Biochemist: The target is a DUF4279 domain-containing protein from Gammaproteobacteria, with the sequence: MNVDMEEKYDTYAYFYVADFECEPDEITHQMGITPTEVTLKGQLLKNGNTRKRSFWKFHSSLPRSEPYQDEHLSNLLPKLLPKKSVIDKLGEQYKVGINCVGFYTNTNSGFHLSAELISACAKLGVSVDFDLYNFSTEAPNA

The starting design is a 77-residue minibinder: MTEEERKNQLMIIELKLPAAEKILKQVNAGVNLKDKKDFLEEILEDLQNMDPEGENKEVRDKAISILEIVLEKIKKQ

This is the structural model for those sequences.
Amino acid sequence: MNVDMEEKYDTYAYFYVADFECEPDEITHQMGITPTEVTLKGQLLKNGNTRKRSFWKFHSSLPRSEPYQDEHLSNLLPKLLPKKSVIDKLGEQYKVGINCVGFYTNTNSGFHLSAELISACAKLGVSVDFDLYNFSTEAPNA
Amino acid sequence: MTEEERKNQLMIIELKLPAAEKILKQVNAGVNLKDKKDFLEEILEDLQNMDPEGENKEVRDKAISILEIVLEKIKKQ
Repeated sequence: MNVDMEEKYDTYAYFYVADFECEPDEITHQMGITPTEVTLKGQLLKNGNTRKRSFWKFHSSLPRSEPYQDEHLSNLLPKLLPKKSVIDKLGEQYKVGINCVGFYTNTNSGFHLSAELISACAKLGVSVDFDLYNFSTEAPNA
Repeated sequence: MTEEERKNQLMIIELKLPAAEKILKQVNAGVNLKDKKDFLEEILEDLQNMDPEGENKEVRDKAISILEIVLEKIKKQ
């Protein structure tokens, strides 16, 4: 089978609250934002292992085919900045941050962080992690 | 599961195998990956919680196997 339509991307970004022991609905209530994903420490996985950490996640609403992390961040930050005081409070008790994740099949996976976007991240006051993996499908025989 | 959801699942699984292979090469070459342990564990858990069909299961299982090796090597760093 030939996958021929486009470059393959699995790219996403999310704000998270992690390692909480309260009910996740308490975080939802404080944030006033419906999470896109909630996972709980001890939750049984389909292969019999268990999740090691609780996560309350709010993803960029852009599709996983959007390769540019600055687009995902620009989608997230206007929704998060009004919640800064809540995020600060949550960060005193739990781990908070933004994760930017990308898996790419080409060499052109770069993105641009404008001064405005950098400033918005700094105003929010959380760390932003980038986990970006770029692959070549070339098989070198030299 | 819709056709689009199935295509997206396949694409996600197919990207994770070469990622896992590249990460294994890095750790075997001595790259310190201690700071990526939590991220790689999340990727592993996401793969473990998928129920792929047919040949996609083989690809997913191979990615899991490689990530388990990677995580074990990271613990020894």

Where do they meet?

Structural biologist: Mostly along the target's strands. Binder helix 1 lies against target Asp10, Phe103, Tyr133 and Phe135, while helix 2 reaches target Asp131, Leu45 and the basic Arg51, Lys52 and Lys57. However plausible, these structures and outcomes are all computed, not measured.

Biochemist: If aspartate in place of Glu45 goes into the binder, is the complex more or less stable?

Structural biologist: Less stable, by prediction. The shorter helix 2 side chain keeps its salt bridge to target Arg51, but loses its packing against that residue and a hydrogen bond to the target's Lys52 backbone. Reach probably matters here.

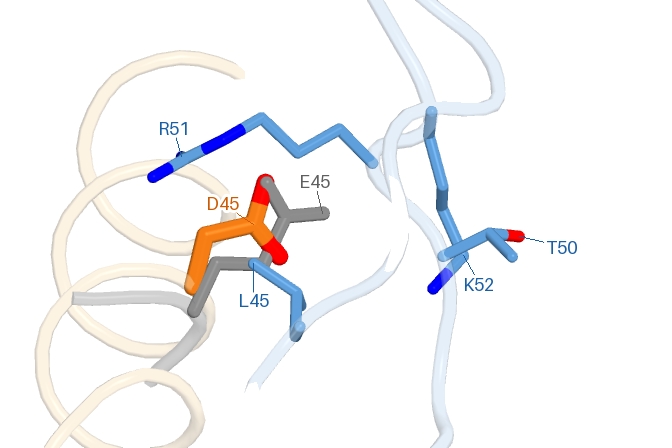
Aspartate (orange) in place of binder Glu45 (gray), with target Leu45, Arg51 and Lys52 (blue). The close-ups each come from a single predicted structure, whose polar contacts are dashed; some don't hold up in repeat predictions, and the text doesn't count them.

Biochemist: Is tryptophan in place of Lys16 likely to harm binding?

Structural biologist: No, it is predicted to be neutral. This helix 1 position gives up a salt bridge to target Asp10 and touches Tyr133 as well as Phe103. Aromatic contact may offset the lost charge pair. The start remains the running best.

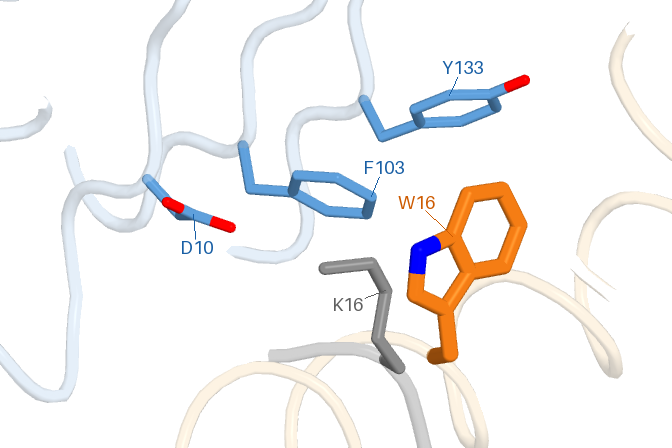
Tryptophan in place of binder Lys16, with target Asp10, Phe103 and Tyr133.

Biochemist: Before I order arginine in place of both Lys36 and Asp46, does that hurt binding?

Structural biologist: No, the computed effect is essentially neutral. On helix 2, Arg36 keeps the bridge to target Asp131, adds another to Asp129 and hydrogen-bonds to the Phe130 backbone. Position 46 escapes target Glu37's like charge, but loses its bridge to Arg51 and approaches the positive Arg64. Gains and losses may cancel.

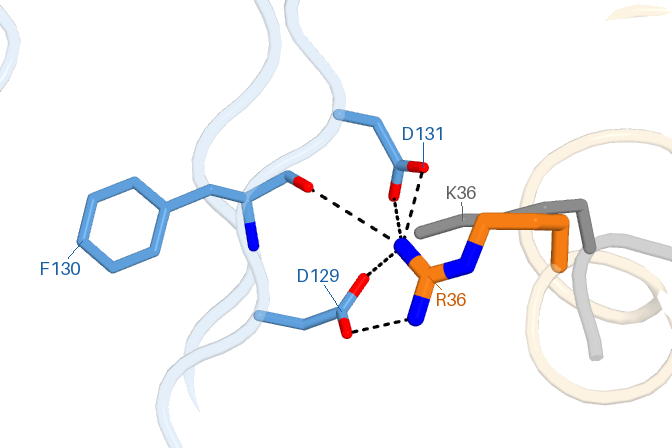
Arginine in place of binder Lys36, with target Asp129, Phe130 and Asp131.

Biochemist: Tell me whether glutamate in place of Asp51 binds better or worse than the running best.

Structural biologist: Neither; predicted binding is about equal. This binder loop residue goes from grazing target Lys46 to forming a salt bridge with it, without evident benefit.

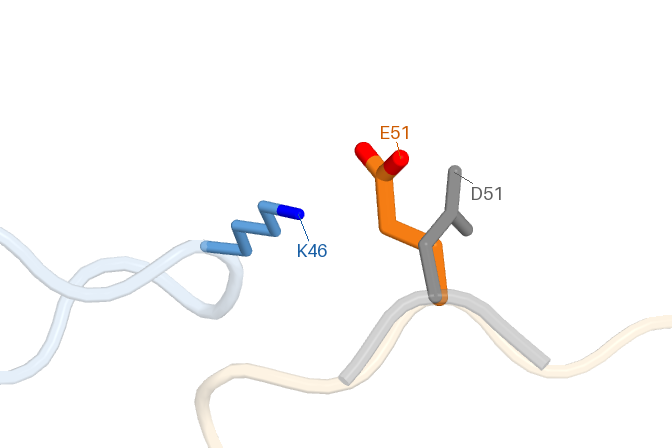
Glutamate in place of binder Asp51, with target Lys46.

Biochemist: With asparagine in place of Phe39 and glycine in place of Asn49 in the binder, is the complex more or less stable?

Structural biologist: Less stable, as modelled. Phe39 on helix 2 rests against target Val101, Asp131 and Tyr133; asparagine trades the Val101 and Tyr133 contacts for hydrogen bonds to target Asn99 and Asp129. Glycine loses a hydrogen bond to the target's Lys46 backbone and most contact with its Leu45. Either change could be responsible.

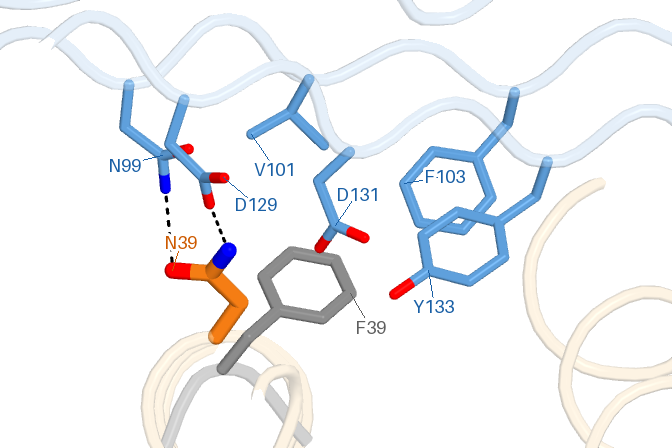
Asparagine in place of binder Phe39, with target Asn99, Val101, Asp129, Asp131 and Tyr133.

Biochemist: Is isoleucine in place of Lys22 likely to be harmful?

Structural biologist: No, it is predicted to be beneficial, and becomes the running best. This helix 1 position loses a hydrogen bond to the target's Asn134 backbone but stays against Phe135. A branched, nonpolar side chain plausibly suits that ring better.

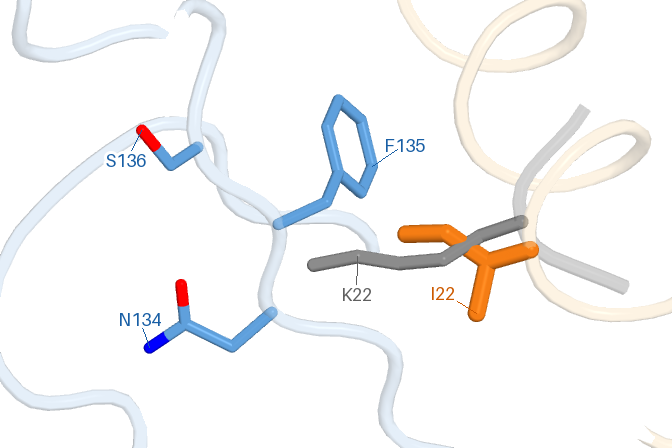
Isoleucine in place of binder Lys22, with target Asn134 and Phe135.

Biochemist: Before I put isoleucine in place of Pro18 on the order sheet, does it hurt binding?

Structural biologist: No, it is essentially neutral in the prediction. Either residue leans from helix 1 onto target Phe135, so the contact is preserved. Proline stays.

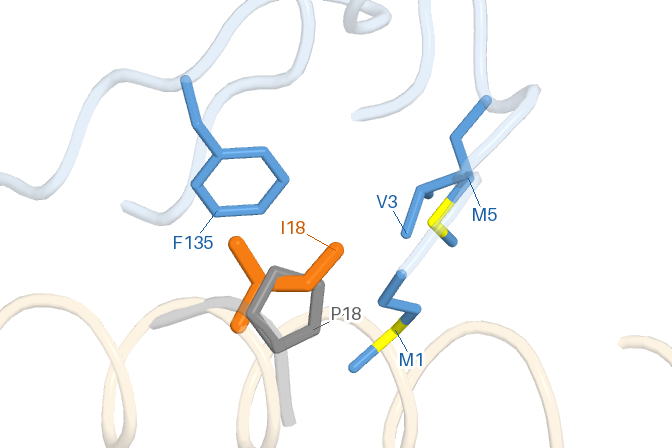
Isoleucine in place of binder Pro18, with target Met5 and Phe135.

Biochemist: Does aspartate in place of Glu42 leave binding better or worse?

Structural biologist: Neither; modelled binding looks about equal. Both acids touch target Phe55 and pair with Lys57, so this helix 2 position seems to tolerate a shorter reach. Glutamate stays.

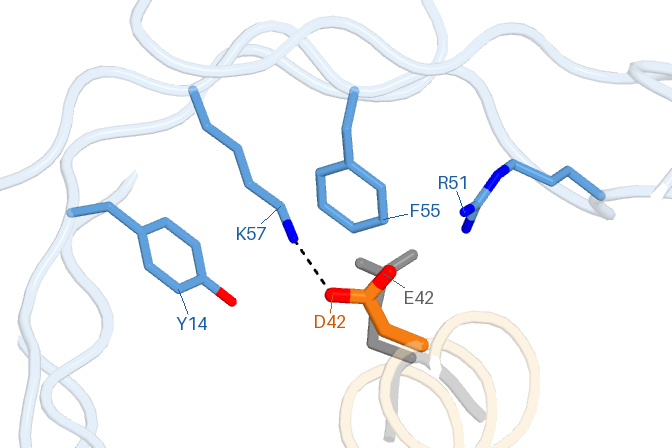
Aspartate in place of binder Glu42, with target Phe55 and Lys57.

Biochemist: Would arginine in place of Lys16 make the complex more or less stable?

Structural biologist: More stable, by prediction, so it joins Ile22 in the running best. Arginine keeps the bridge to target Asp10 and the contact with Phe103, though it nears the target's positive Arg64. Its flat guanidinium group may fit the acid and ring better, but the contacts alone don't explain the gain.

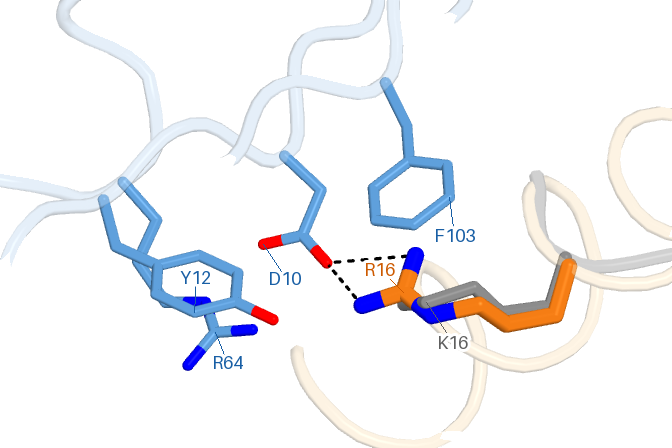
Arginine in place of binder Lys16, with target Asp10, Arg64 and Phe103.

Biochemist: Is leucine in place of Arg16 likely to harm binding?

Structural biologist: Yes, it is predicted to be harmful. Leucine still touches target Phe103 but cannot pair with Asp10, and apparently offers nothing in return.

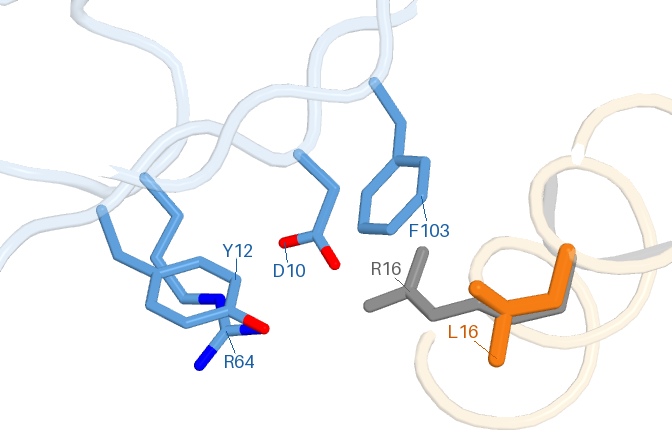
Leucine in place of binder Arg16, with target Asp10, Arg64 and Phe103.

Biochemist: Before I order tryptophan in place of Ile23, does it hurt binding?

Structural biologist: No, it is expected to be neutral. The larger side chain on helix 1 reaches target Phe103 in addition to Tyr133, but that brings no clear advantage, and the change is set aside.

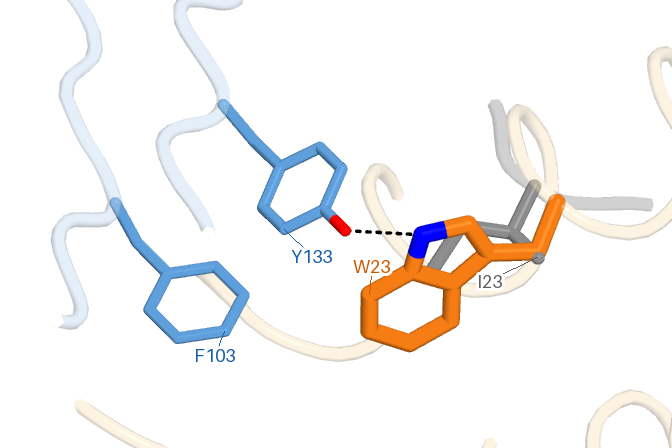
Tryptophan in place of binder Ile23, with target Phe103 and Tyr133.

Biochemist: Tell me whether a binder with lysine in place of Arg16 and aspartate in place of Asn49 does better or worse than the running best.

Structural biologist: Worse, in the prediction. Lysine retains the contacts with target Asp10 and Phe103. Aspartate retains those with target Leu45 and Lys46 and adds a bridge to Arg51. The earlier preference for arginine suggests that restoring lysine costs something; aspartate's own effect is unresolved.

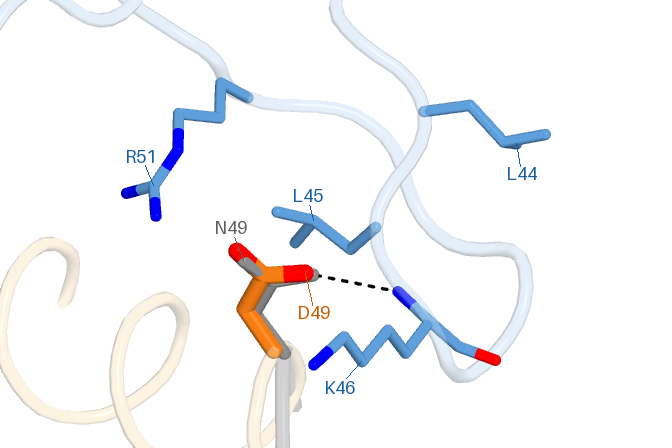
Aspartate in place of binder Asn49, with target Leu45, Lys46 and Arg51.

Biochemist: With tryptophan in place of both Ile23 and Met50, is the complex more or less stable?

Structural biologist: Less stable, as computed. Trp23 again meets target Phe103 and Tyr133. In the binder's loop, Met50 only brushes target Lys46, and Trp50 finds no lasting partner. Since Trp23 alone is neutral, suspicion falls on Trp50 or the combination, though the contacts give no clear reason.

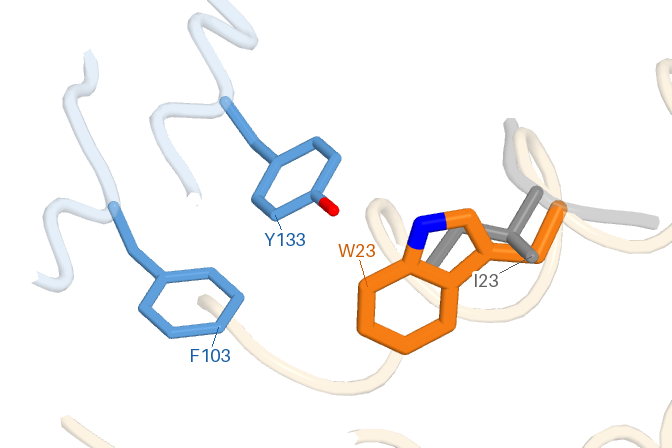
Tryptophan in place of binder Ile23, beside target Phe103 and Tyr133.

Biochemist: Are leucine in place of Met11 and asparagine in place of Ile23 likely to be harmful together?

Structural biologist: No, they are predicted to help, and this variant becomes the running best. On helix 1, position 11 shifts from target Asp10 to Lys8. Asn23 stays against target Tyr133 and adds a hydrogen bond to it, which may suit a ring bearing a hydroxyl. Neither change can take the credit alone.

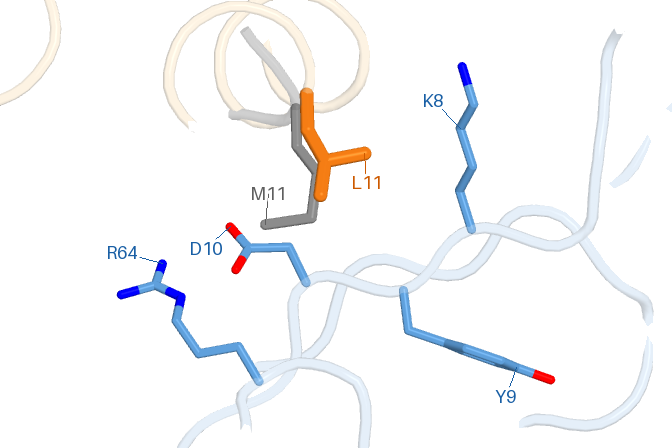
Leucine in place of binder Met11, with target Lys8, Tyr9 and Asp10.

Biochemist: Before isoleucine in place of Arg16 goes on the order sheet, does it hurt binding?

Structural biologist: Yes, predicted binding suffers. As with leucine, contact with target Phe103 survives while the Asp10 bridge disappears. A new contact between binder Leu15 and target Tyr9 apparently fails to compensate.

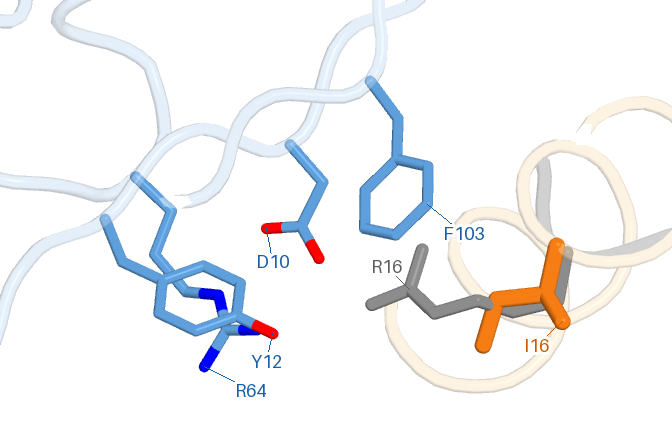
Isoleucine in place of binder Arg16, with target Asp10, Arg64 and Phe103.

Biochemist: Does arginine in place of Pro18 leave binding better or worse?

Structural biologist: Neither; computed binding is about equal. Arginine touches target Met5 as well as Phe135, but the bridges from binder Glu14 to target Lys8 and from binder Asp46 to target Arg51 are lost, perhaps offsetting that.

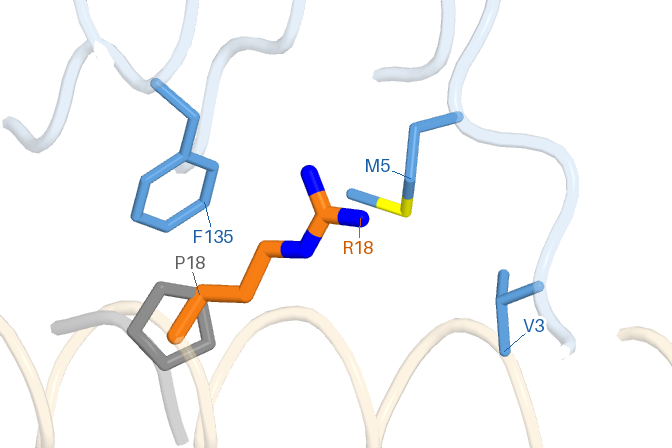
Arginine in place of binder Pro18, with target Met5 and Phe135.

Biochemist: Which variant is best overall?

Structural biologist: The one carrying Leu11, Arg16, Ile22 and Asn23. It is predicted to bind far better than the start, with a confidently modelled interface. Its sequence is: MTEEERKNQLLIIELRLPAAEINLKQVNAGVNLKDKKDFLEEILEDLQNMDPEGENKEVRDKAISILEIVLEKIKKQ

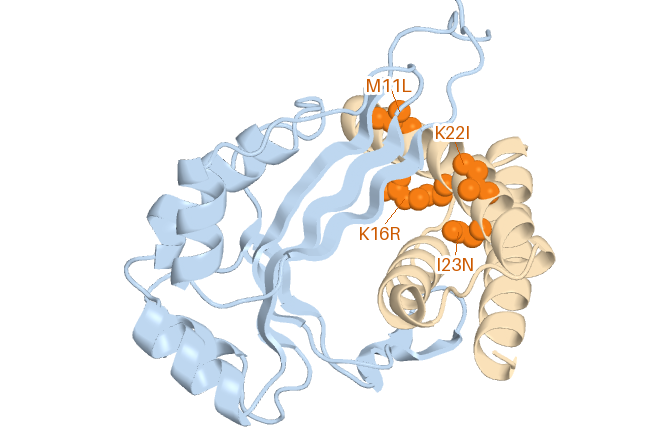
The whole final complex, with the target pale blue, the binder pale orange and side chains that differ from the start as orange spheres.

Biochemist: So what does this target want from a binder?

Structural biologist: On helix 1, the predictions favor covering target Phe103, Tyr133 and Phe135 with nonpolar residues such as binder Leu15, Ala19 and Ile22. They favor arginine at 16, facing target Asp10, over lysine, leucine or isoleucine. Charge is probably only part of that preference, since tryptophan matches lysine. Leu11 and Asn23 are favored as a pair, while position 18 is tolerant.

On helix 2, they favor the full reach of glutamate at 45 toward target Arg51 and Lys52, and accept either acid at 42. The best design also keeps a base at 36 opposite target Asp131, an aromatic ring at 39 and a hydrogen-bonding side chain at 49. They argue against swapping Phe39 and Asn49 together for asparagine and glycine, and against paired tryptophans at 23 and 50. An extra contact or salt bridge does not by itself promise better predicted binding.